Q: What is the target, and where does the binder sit?

A: The target is ribosome modulation factor from Paenarthrobacter. An antibody Fv is modelled against a site made of helices and adjoining loop residues.

Q: Here is the target sequence: MSPTLSNAEILRCQQEGYNAYLEGKQPRACPYKLGTPEGEAMGDAWFRGYAASKTDRAKANKASEQTGSQ

And here is the starting antibody: VH: QVQLQESGPGLVKPSETLSLTCTVSGGSNTIGVLDWGWIRQPPGKGLEWIGSISDGESTTYNPSLKSRVTISVDTSKNQFSLKMNSMTAADTAVYYCARISHDKGDDDEDVEFPVINYWGQGTLVTVSS VL: QSALTQPPSVSGAPGQRVAISCTGSSAKIGKRNPVHWYQQLPRTAPKLLIYGNSQRYSGVPDRFSGSQSGTSASLVITGLQPEDEADYFCQSTDSSTGALVFGTGTKVTVL

This is the structural model for those sequences.
């Protein structure tokens, strides 16, 4: 039986992961443990946020390279 | 739920290159920040780790295989791949792709310990003339 | 790559206790090298059973337990069931190479 996480809980975990990338933290900084449905669901949300943050940074860097060359 | 699916040829001729792809589904766009691996198992035998890729770019390989193995990630397709050159009959095996997670254990907070928490179903690769 | 050493087979009657050992060098099993255990049912992929020496993965019954002492680890199955008949592999990380290292595998037979 999977635990039910609220949308608010999911968004909090995603924001936490998003911010972790901005703070320079590594993926292993994820605080959520394997082995329970809640921990894995929170971890998955955290990694989605982390990955989104990494993607946003990569897009910003690519845009700078394409337009920022003198 | 994350699901892993291997795809590629089931038959490879000796000396040719094996190319396998693992498609990751059930997770949104996280392939470039997680750890992924390839493991193989010759029929009726044990498990052998081939190599891993971390954070979309950092690879580690089994020292006995490293000269002929390349693992890579394609984030746009949610895939990671194995390329193994110079195949021989000894390379006949079931090949598994896998998600690798980190665990620090109870006693040593500074050391990460890779653990395989999701496995693909496996694909048999036979090396034969 | 040196594998971790496991007995090739163990057996027990339903309801009994079996134990599977896993031994290696100090570079492969020790305080900094926790052991994980995988169950492989016939013709299926392995699945994670025990991680970090003793933690059960989601959905694993409490009749499975693990421990580690020195350069050895152990998986214990109590209340043995017919569906426990499978191959079991331990796995750790070799600290000298960073390689993932599997045990030689143990066939559990339910009599």
């Amino acid at each position: 039986m999977s635990p039910t996480l609220s949308n608010a809980e999911i968004l909090r975990c995603q924001q936490e992961g998003y911010n972790a990338y901005l703070e320079g933290k590594q993926p292993r900084a994820c605080p959520y443990k394997l082995g329970t449905p809640e921990g894995e669901a929170m971890g998955d949300a955290w990694f989605r946020g982390y990955a989104a943050s990494k993607t946003d940074r990569a897009k910003a860097n690519k845009a700078s390279e394409q337009t920022g060359s003198q | 739920q994350v699901q892993l699916q291997e795809s590629g040829p089931g038959l490879v001729k000796p000396s040719e290159t094996l190319s396998l792809t693992c498609t990751v589904s059930g997770g949104s766009n996280t392939i470039g920040v997680l750890d992924w691996g390839w493991i193989r198992q010759p029929p009726g035998k044990g498990l052998e780790w081939i190599g891993s890729i971390s954070d979309g770019e950092s690879t580690t390989y089994n020292p006995s295989l490293k000269s002929r193995v390349t693992i890579s990630v394609d984030t746009s397709k949610n895939q990671f791949s194995l390329k193994m050159n110079s195949m021989t009959a000894a390379d006949t095996a079931v090949y598994y792709c896998a998600r690798i997670s980190h665990d620090k254990g109870d006693d040593d907070e500074d050391v990460e310990f890779p653990v395989i928490n999701y496995w693909g179903q496996g694909t048999l690769v036979t090396v034969s003339s | 790559q040196s594998a971790l050493t496991q007995p090739p087979s163990v057996s027990g009657a339903p309801g009994q206790r079996v134990a599977i050992s896993c031994t290696g060098s100090s570079a492969k099993i020790g305080k900094r090298n926790p052991v994980h255990w995988y169950q492989q049912l016939p013709r299926t992929a392995p699945k994670l059973l025990i991680y970090g020496n003793s933690q059960r993965y989601s959905g694993v019954p409490d009749r499975f337990s693990g421990s580690q002492s020195g350069t050895s680890a152990s998986l214990v199955i109590t209340g043995l069931q017919p569906e426990d008949e499978a191959d079991y592999f331990c796995q750790s990380t070799d600290s000298s190479t960073g390689a993932l290292v599997f045990g030689t595998g143990t066939k559990v037979t339910v009599l």

What holds them together?

A: Every structure and change in binding here comes from prediction, not measurement. Heavy-chain CDR-H1 rests against target Phe47, Arg48, Tyr50 and Ala51. Other heavy-chain loops form salt bridges with target Arg28, Lys33, Asp44 and Lys54, while the light chain meets target Leu34, Gly35 and Glu40. Numbering runs sequentially along each chain.

Q: What do heavy-chain L34H and P114E do?

A: Computed binding goes up, and this design becomes the parent sequence. In CDR-H1, histidine lies against target Phe47, as leucine does. Position 114 in CDR-H3 has no lasting contact before or after, so the contacts leave the gain unexplained.

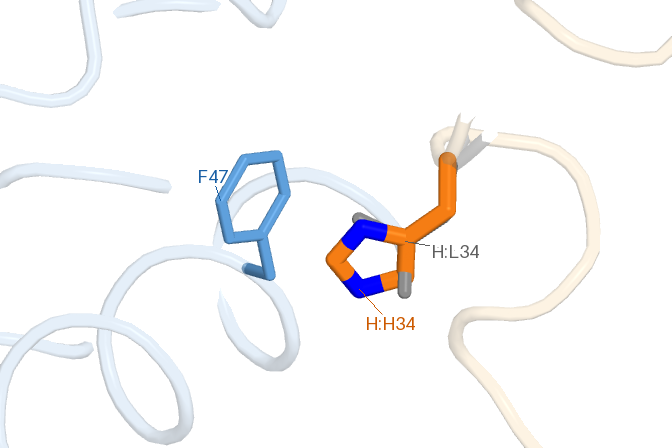
Heavy-chain L34H beside target Phe47, with the old side chain gray, the new one orange and target residues blue. These views use one predicted model apiece and draw its polar contacts as dashes; only those that persist from model to model count as bonds in the text.

Q: How about heavy-chain V33I and G105D?

A: The design scores below the parent sequence. The larger isoleucine keeps valine's contact with target Tyr50 but trades Ala51 for Phe47, while position 105 in CDR-H3 still only grazes target Lys33. Valine may fit the helix better, though either mutation could be responsible.

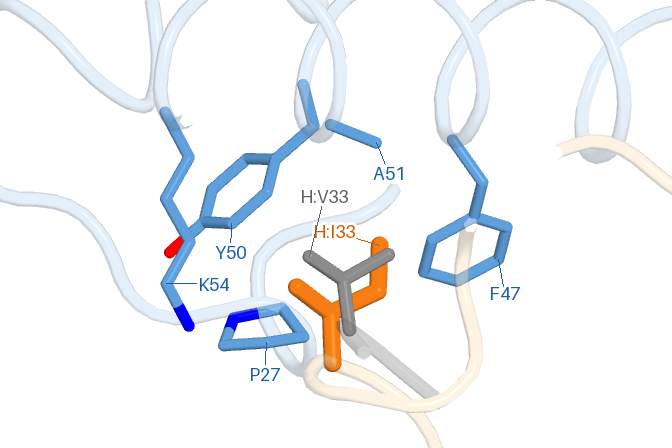
Heavy-chain V33I among target Phe47, Tyr50 and Ala51.

Q: And heavy-chain G32S?

A: Computed binding goes down. Glycine in this CDR-H1 position only brushes target Lys54, whereas serine makes a backbone hydrogen bond to it. That added bond does not explain the drop.

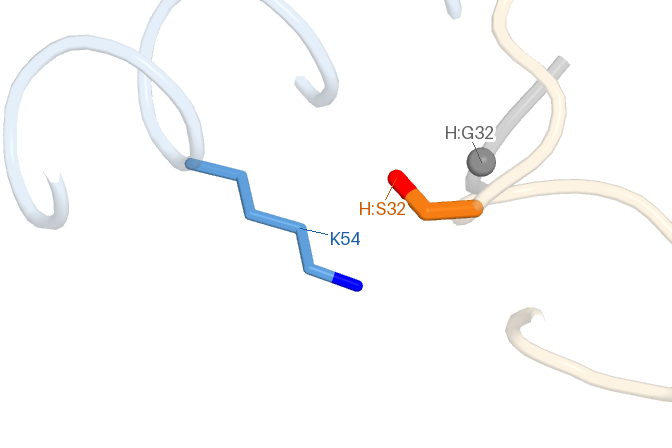
Heavy-chain G32S near target Lys54.

Q: What happens with heavy-chain T30V and D55E?

A: This pair scores below the parent sequence. Position 30 moves from target Phe47 and Arg48 to Ala51. In CDR-H2, the longer glutamate preserves the salt bridge to target Lys54 and reaches Pro27. Despite the conserved charge, the rearranged packing may be less favorable.

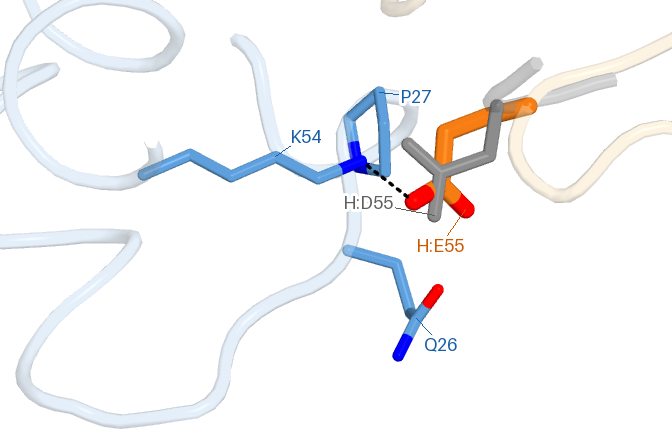
Heavy-chain D55E with target Gln26, Pro27 and Lys54.

Q: What about heavy-chain G105L with light-chain Y57V?

A: Computed binding goes up, and both mutations carry forward. Heavy-chain position 105 still just skims target Lys33. In CDR-L2, valine gives up tyrosine's hydrogen bond to target Glu40 and most of its contact with Gly35. Heavy-chain Ser28 gains packing against target Arg48, while heavy-chain Ser101 leaves target Leu34. These shifts offer no clear reason for the gain.

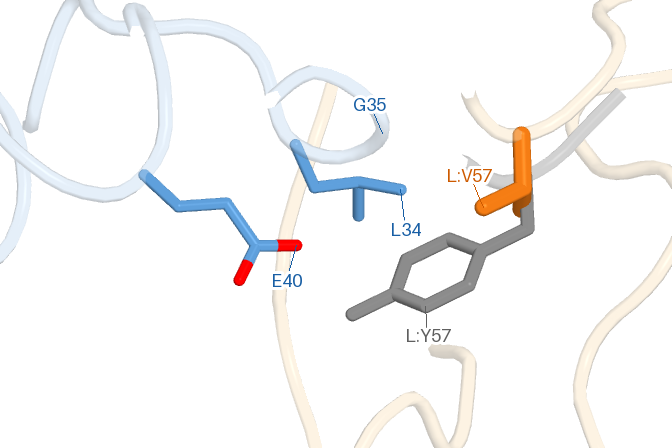
Light-chain Y57V near target Leu34, Gly35 and Glu40.

Q: And light-chain Y51F?

A: It scores above the parent sequence and is kept. This framework residue loses its hydroxyl and its hydrogen bond to the backbone of target Leu34, but the ring stays against Leu34 and Gly35. The ring seems to be the useful part. The gain comes even though heavy-chain Gly32 and Glu112 lose bonds to target Lys54 and Arg28, respectively.

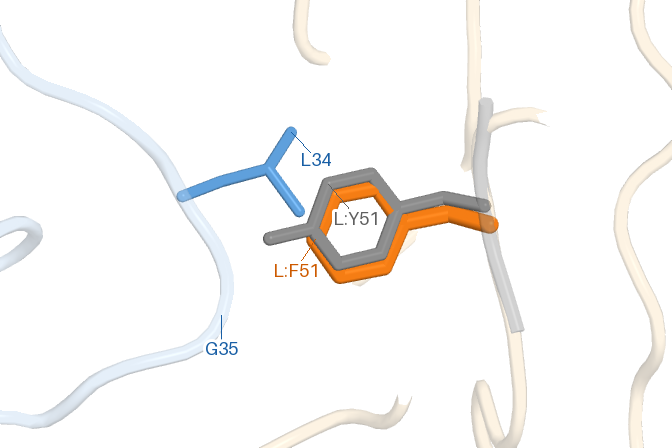
Light-chain Y51F beside target Leu34 and Gly35.

Q: How do heavy-chain T30L and D103I fare with light-chain S58Y?

A: Computed binding goes down sharply. The antibody cannot be placed reliably, so its new contacts are unknown. In the parent sequence, heavy-chain Thr30 touches target Phe47 and Arg48, CDR-H3 Asp103 bonds to target Lys33 and the Leu34 backbone, and light-chain Ser58 pairs backbone to backbone with target Gly35. Removing the aspartate's salt bridge is a plausible cause, but it is not isolated.

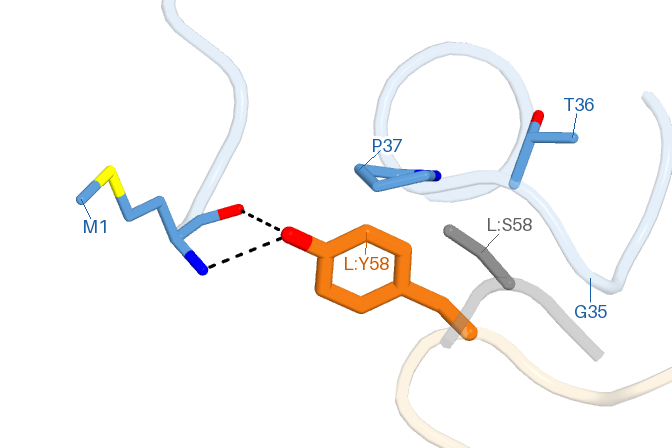
Light-chain S58Y with target Gly35, Thr36 and Pro37.

Q: What about heavy-chain G32Q and E112Q with light-chain F51S?

A: The design scores below the parent sequence. Heavy-chain Gln32 only brushes target Ala51, Lys54 and Thr55, and position 112, now uncharged, remains marginal to target Arg28. Light-chain Ser51 loses the ring's packing against target Leu34 and Gly35, which probably contributes.

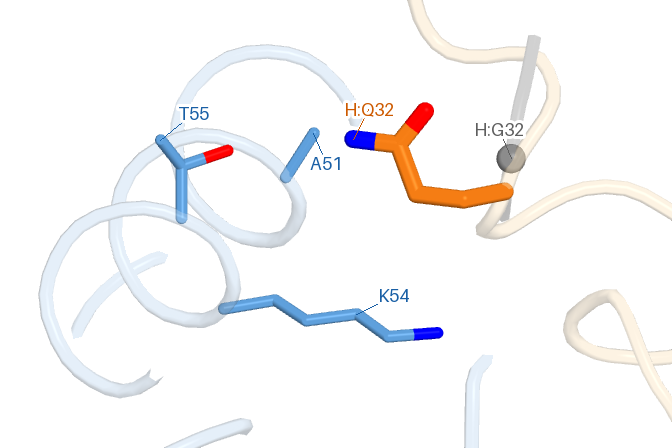
Heavy-chain G32Q near target Ala51, Lys54 and Thr55.

Q: And heavy-chain S101Y and E112H with light-chain V57L?

A: This one scores far below the parent sequence. Heavy-chain Tyr101 turns a glancing contact with target Leu34 into packing and a hydrogen bond to its backbone, and light-chain Leu57 closes in on target Leu34 and Gly35. However, heavy-chain Asp103 loses its packing there, and position 112 loses touch with target Arg28. The added bulk may crowd the target loop.

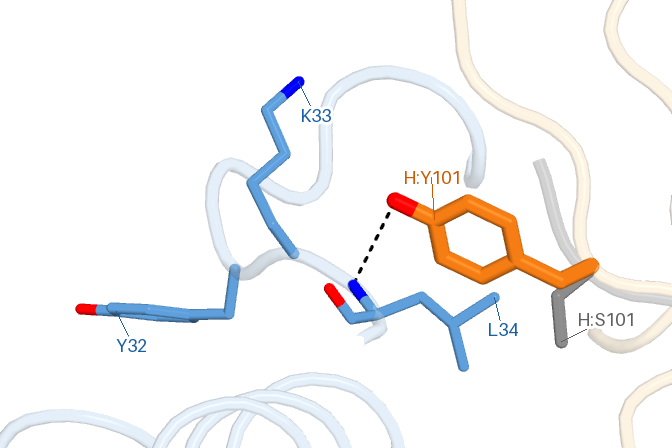
Heavy-chain S101Y with target Tyr32, Lys33 and Leu34.

Q: What do heavy-chain L105Y and Y118R do?

A: Computed binding goes down. Position 105 loses its faint contact with target Lys33. At the end of CDR-H3, arginine replaces tyrosine's hydrogen bond to target Glu40 with a salt bridge, which may not repay the cost of drawing charges out of water.

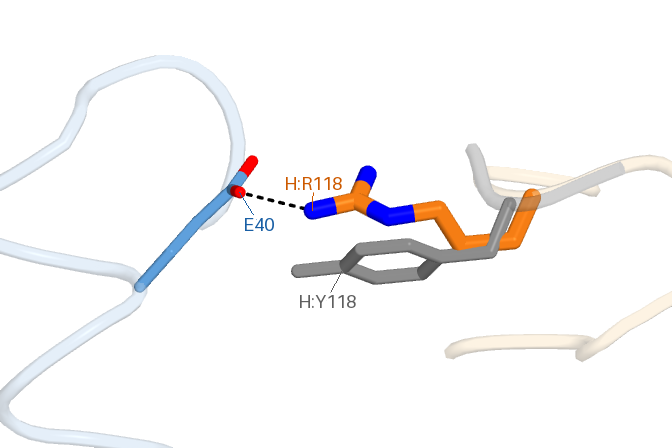
Heavy-chain Y118R beside target Glu40.

Q: How about light-chain K28L and S96R?

A: Computed binding is essentially unchanged, and the parent sequence stays. These CDR-L1 and CDR-L3 positions make no stable contact with the target in either form.

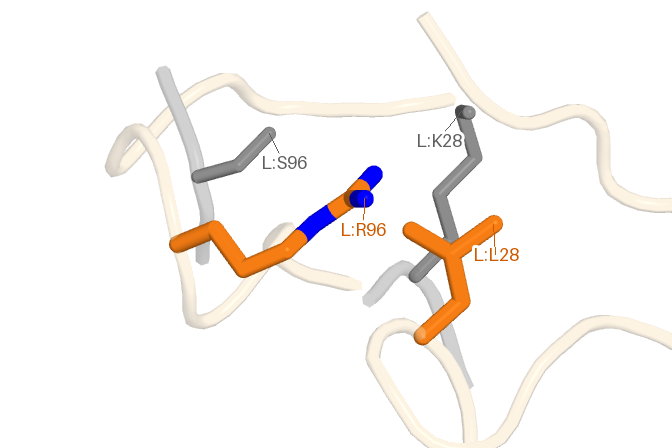
Light-chain K28L and S96R, with no target residue close enough to show.

Q: And heavy-chain S54Q with light-chain R32D?

A: The pair scores below the parent sequence. Neither position, in CDR-H2 and CDR-L1 respectively, engages the target before or after. Heavy-chain His102 gains a hydrogen bond to target Arg28, so the contacts do not account for the decline.

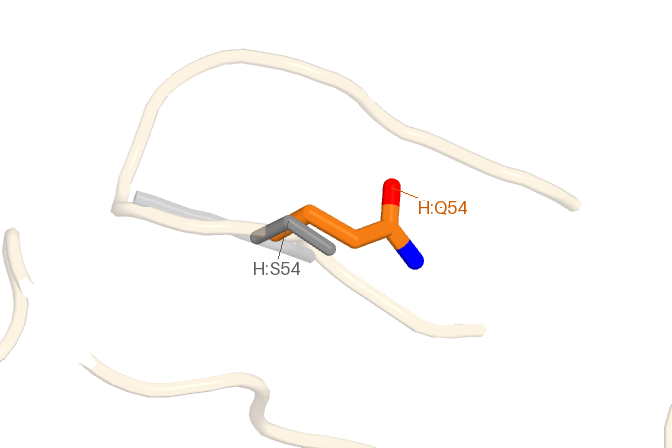
Heavy-chain S54Q, with no target residue close enough to show.

Q: What happens with heavy-chain N117K and Y118R?

A: Computed binding goes down. Both CDR-H3 positions exchange hydrogen bonds to target Glu40 for salt bridges. With Y118R again in a losing design, neutral partners may suit this glutamate better, although the mutation is accompanied each time.

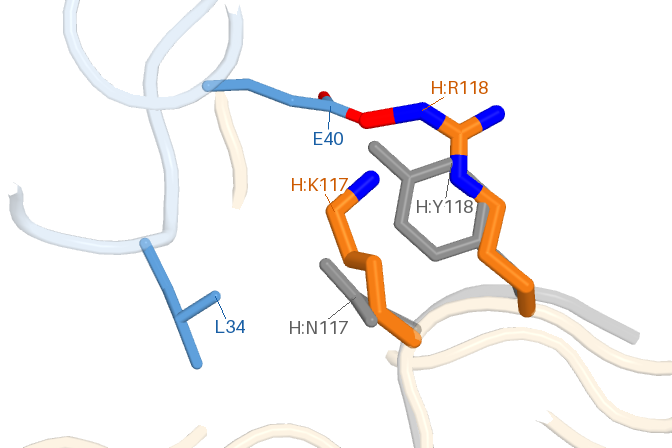
Heavy-chain N117K and Y118R near target Leu34 and Glu40.

Q: What about heavy-chain G32H, D35E and S54Q?

A: The design scores above the parent sequence and replaces it. Where glycine hardly reaches target Lys54, His32 nestles against target Ala51 and Lys54, makes hydrogen bonds involving backbone atoms with both, and bonds to Thr55. Heavy-chain position 35 stays out of contact, and Gln54 now grazes target Pro27. Heavy-chain Thr30 shifts from target Phe47 to Ala51, and heavy-chain Glu112 regains its salt bridge to target Arg28. Histidine's polar ring may combine packing and bonding as serine and glutamine do not, but it cannot take sole credit.

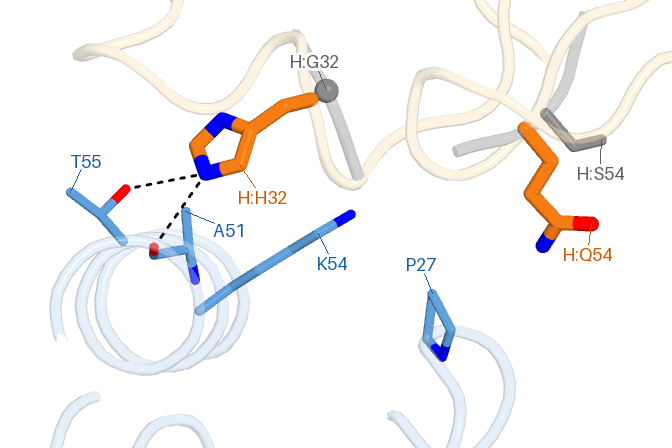
Heavy-chain G32H and S54Q with target Pro27, Ala51, Lys54 and Thr55.

Q: And light-chain F51S alone?

A: Computed binding goes down. Contact with target Leu34 and Gly35 disappears, as does the bridge from heavy-chain Glu112 to target Arg28, although light-chain Ser58 picks up target Pro37. Serine is probably too small and polar to replace the ring.

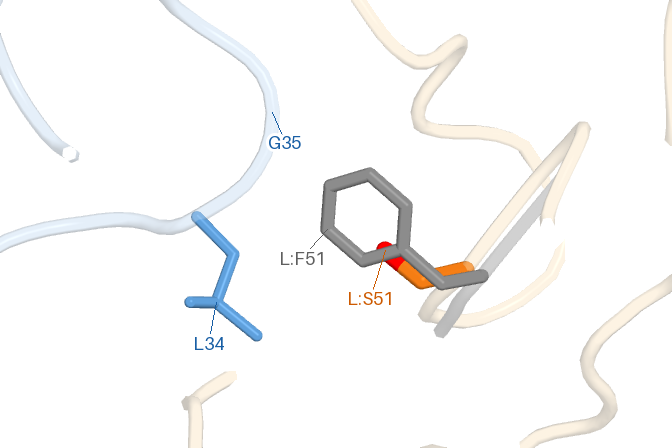
Light-chain F51S beside target Leu34 and Gly35.

Q: What does light-chain S58A do?

A: It scores about level with the parent sequence and is not kept. The hydrogen bond from CDR-L2 to target Gly35 survives, as expected for a link between backbones. Heavy-chain Glu112 loses its salt bridge to target Arg28 at no evident cost.

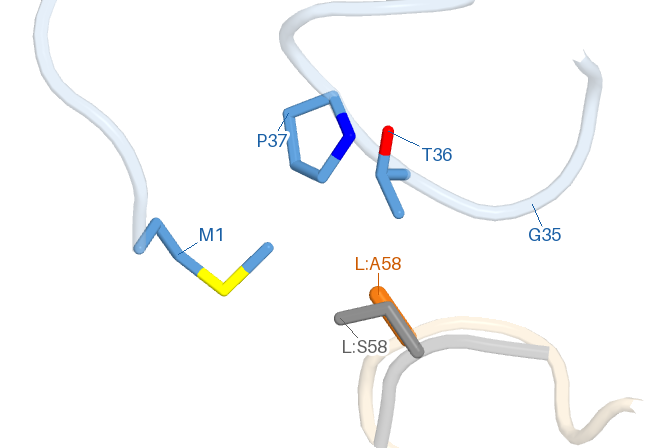
Light-chain S58A near target Gly35, Thr36 and Pro37.

Q: Which design comes out best?

A: The one carrying heavy-chain G32H, L34H, D35E, S54Q, G105L and P114E with light-chain Y51F and Y57V. It scores far above the start, with moderate confidence in its predicted interface.

Its sequence is: VH: QVQLQESGPGLVKPSETLSLTCTVSGGSNTIHVHEWGWIRQPPGKGLEWIGSIQDGESTTYNPSLKSRVTISVDTSKNQFSLKMNSMTAADTAVYYCARISHDKLDDDEDVEFEVINYWGQGTLVTVSS VL: QSALTQPPSVSGAPGQRVAISCTGSSAKIGKRNPVHWYQQLPRTAPKLLIFGNSQRVSGVPDRFSGSQSGTSASLVITGLQPEDEADYFCQSTDSSTGALVFGTGTKVTVL

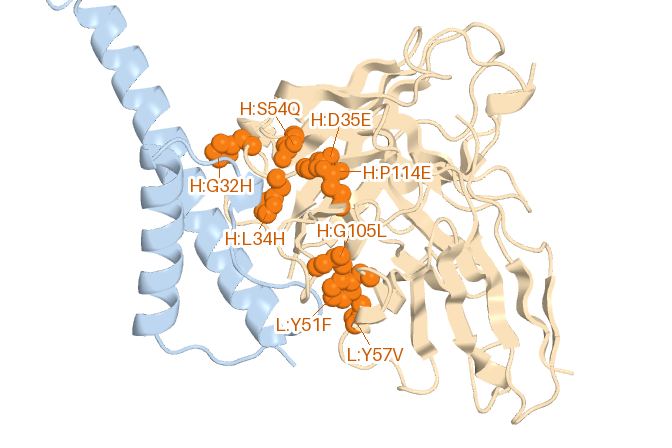
The whole final complex, with the target pale blue, the binder pale orange and the mutated side chains as orange spheres.

Q: What does this target want from a binder?

A: Along the target helix from Phe47 to Thr55, the predictions favor close packing by heavy-chain Thr30, Val33 and His34, with a ring that can hydrogen bond at position 32. At target Leu34 and Gly35, they favor an aromatic ring at light-chain 51, preferably phenylalanine, and a backbone bond from a small residue at light-chain 58.

The best design also matches charges. Heavy-chain Asp55 meets target Lys54, heavy-chain Asp103 and Asp106 meet target Lys33, heavy-chain Glu112 and Glu114 meet target Arg28, and heavy-chain Arg99 meets target Asp44. Target Glu40, however, appears to prefer a neutral donor such as heavy-chain Tyr118.

The predictions argue most directly against serine at light-chain 51 or heavy-chain 32. Less certainly, because those mutations come in groups, they disfavor replacing heavy-chain Asp103 with a hydrophobic residue, adding bulk around target Leu34, and placing positive charges against target Glu40.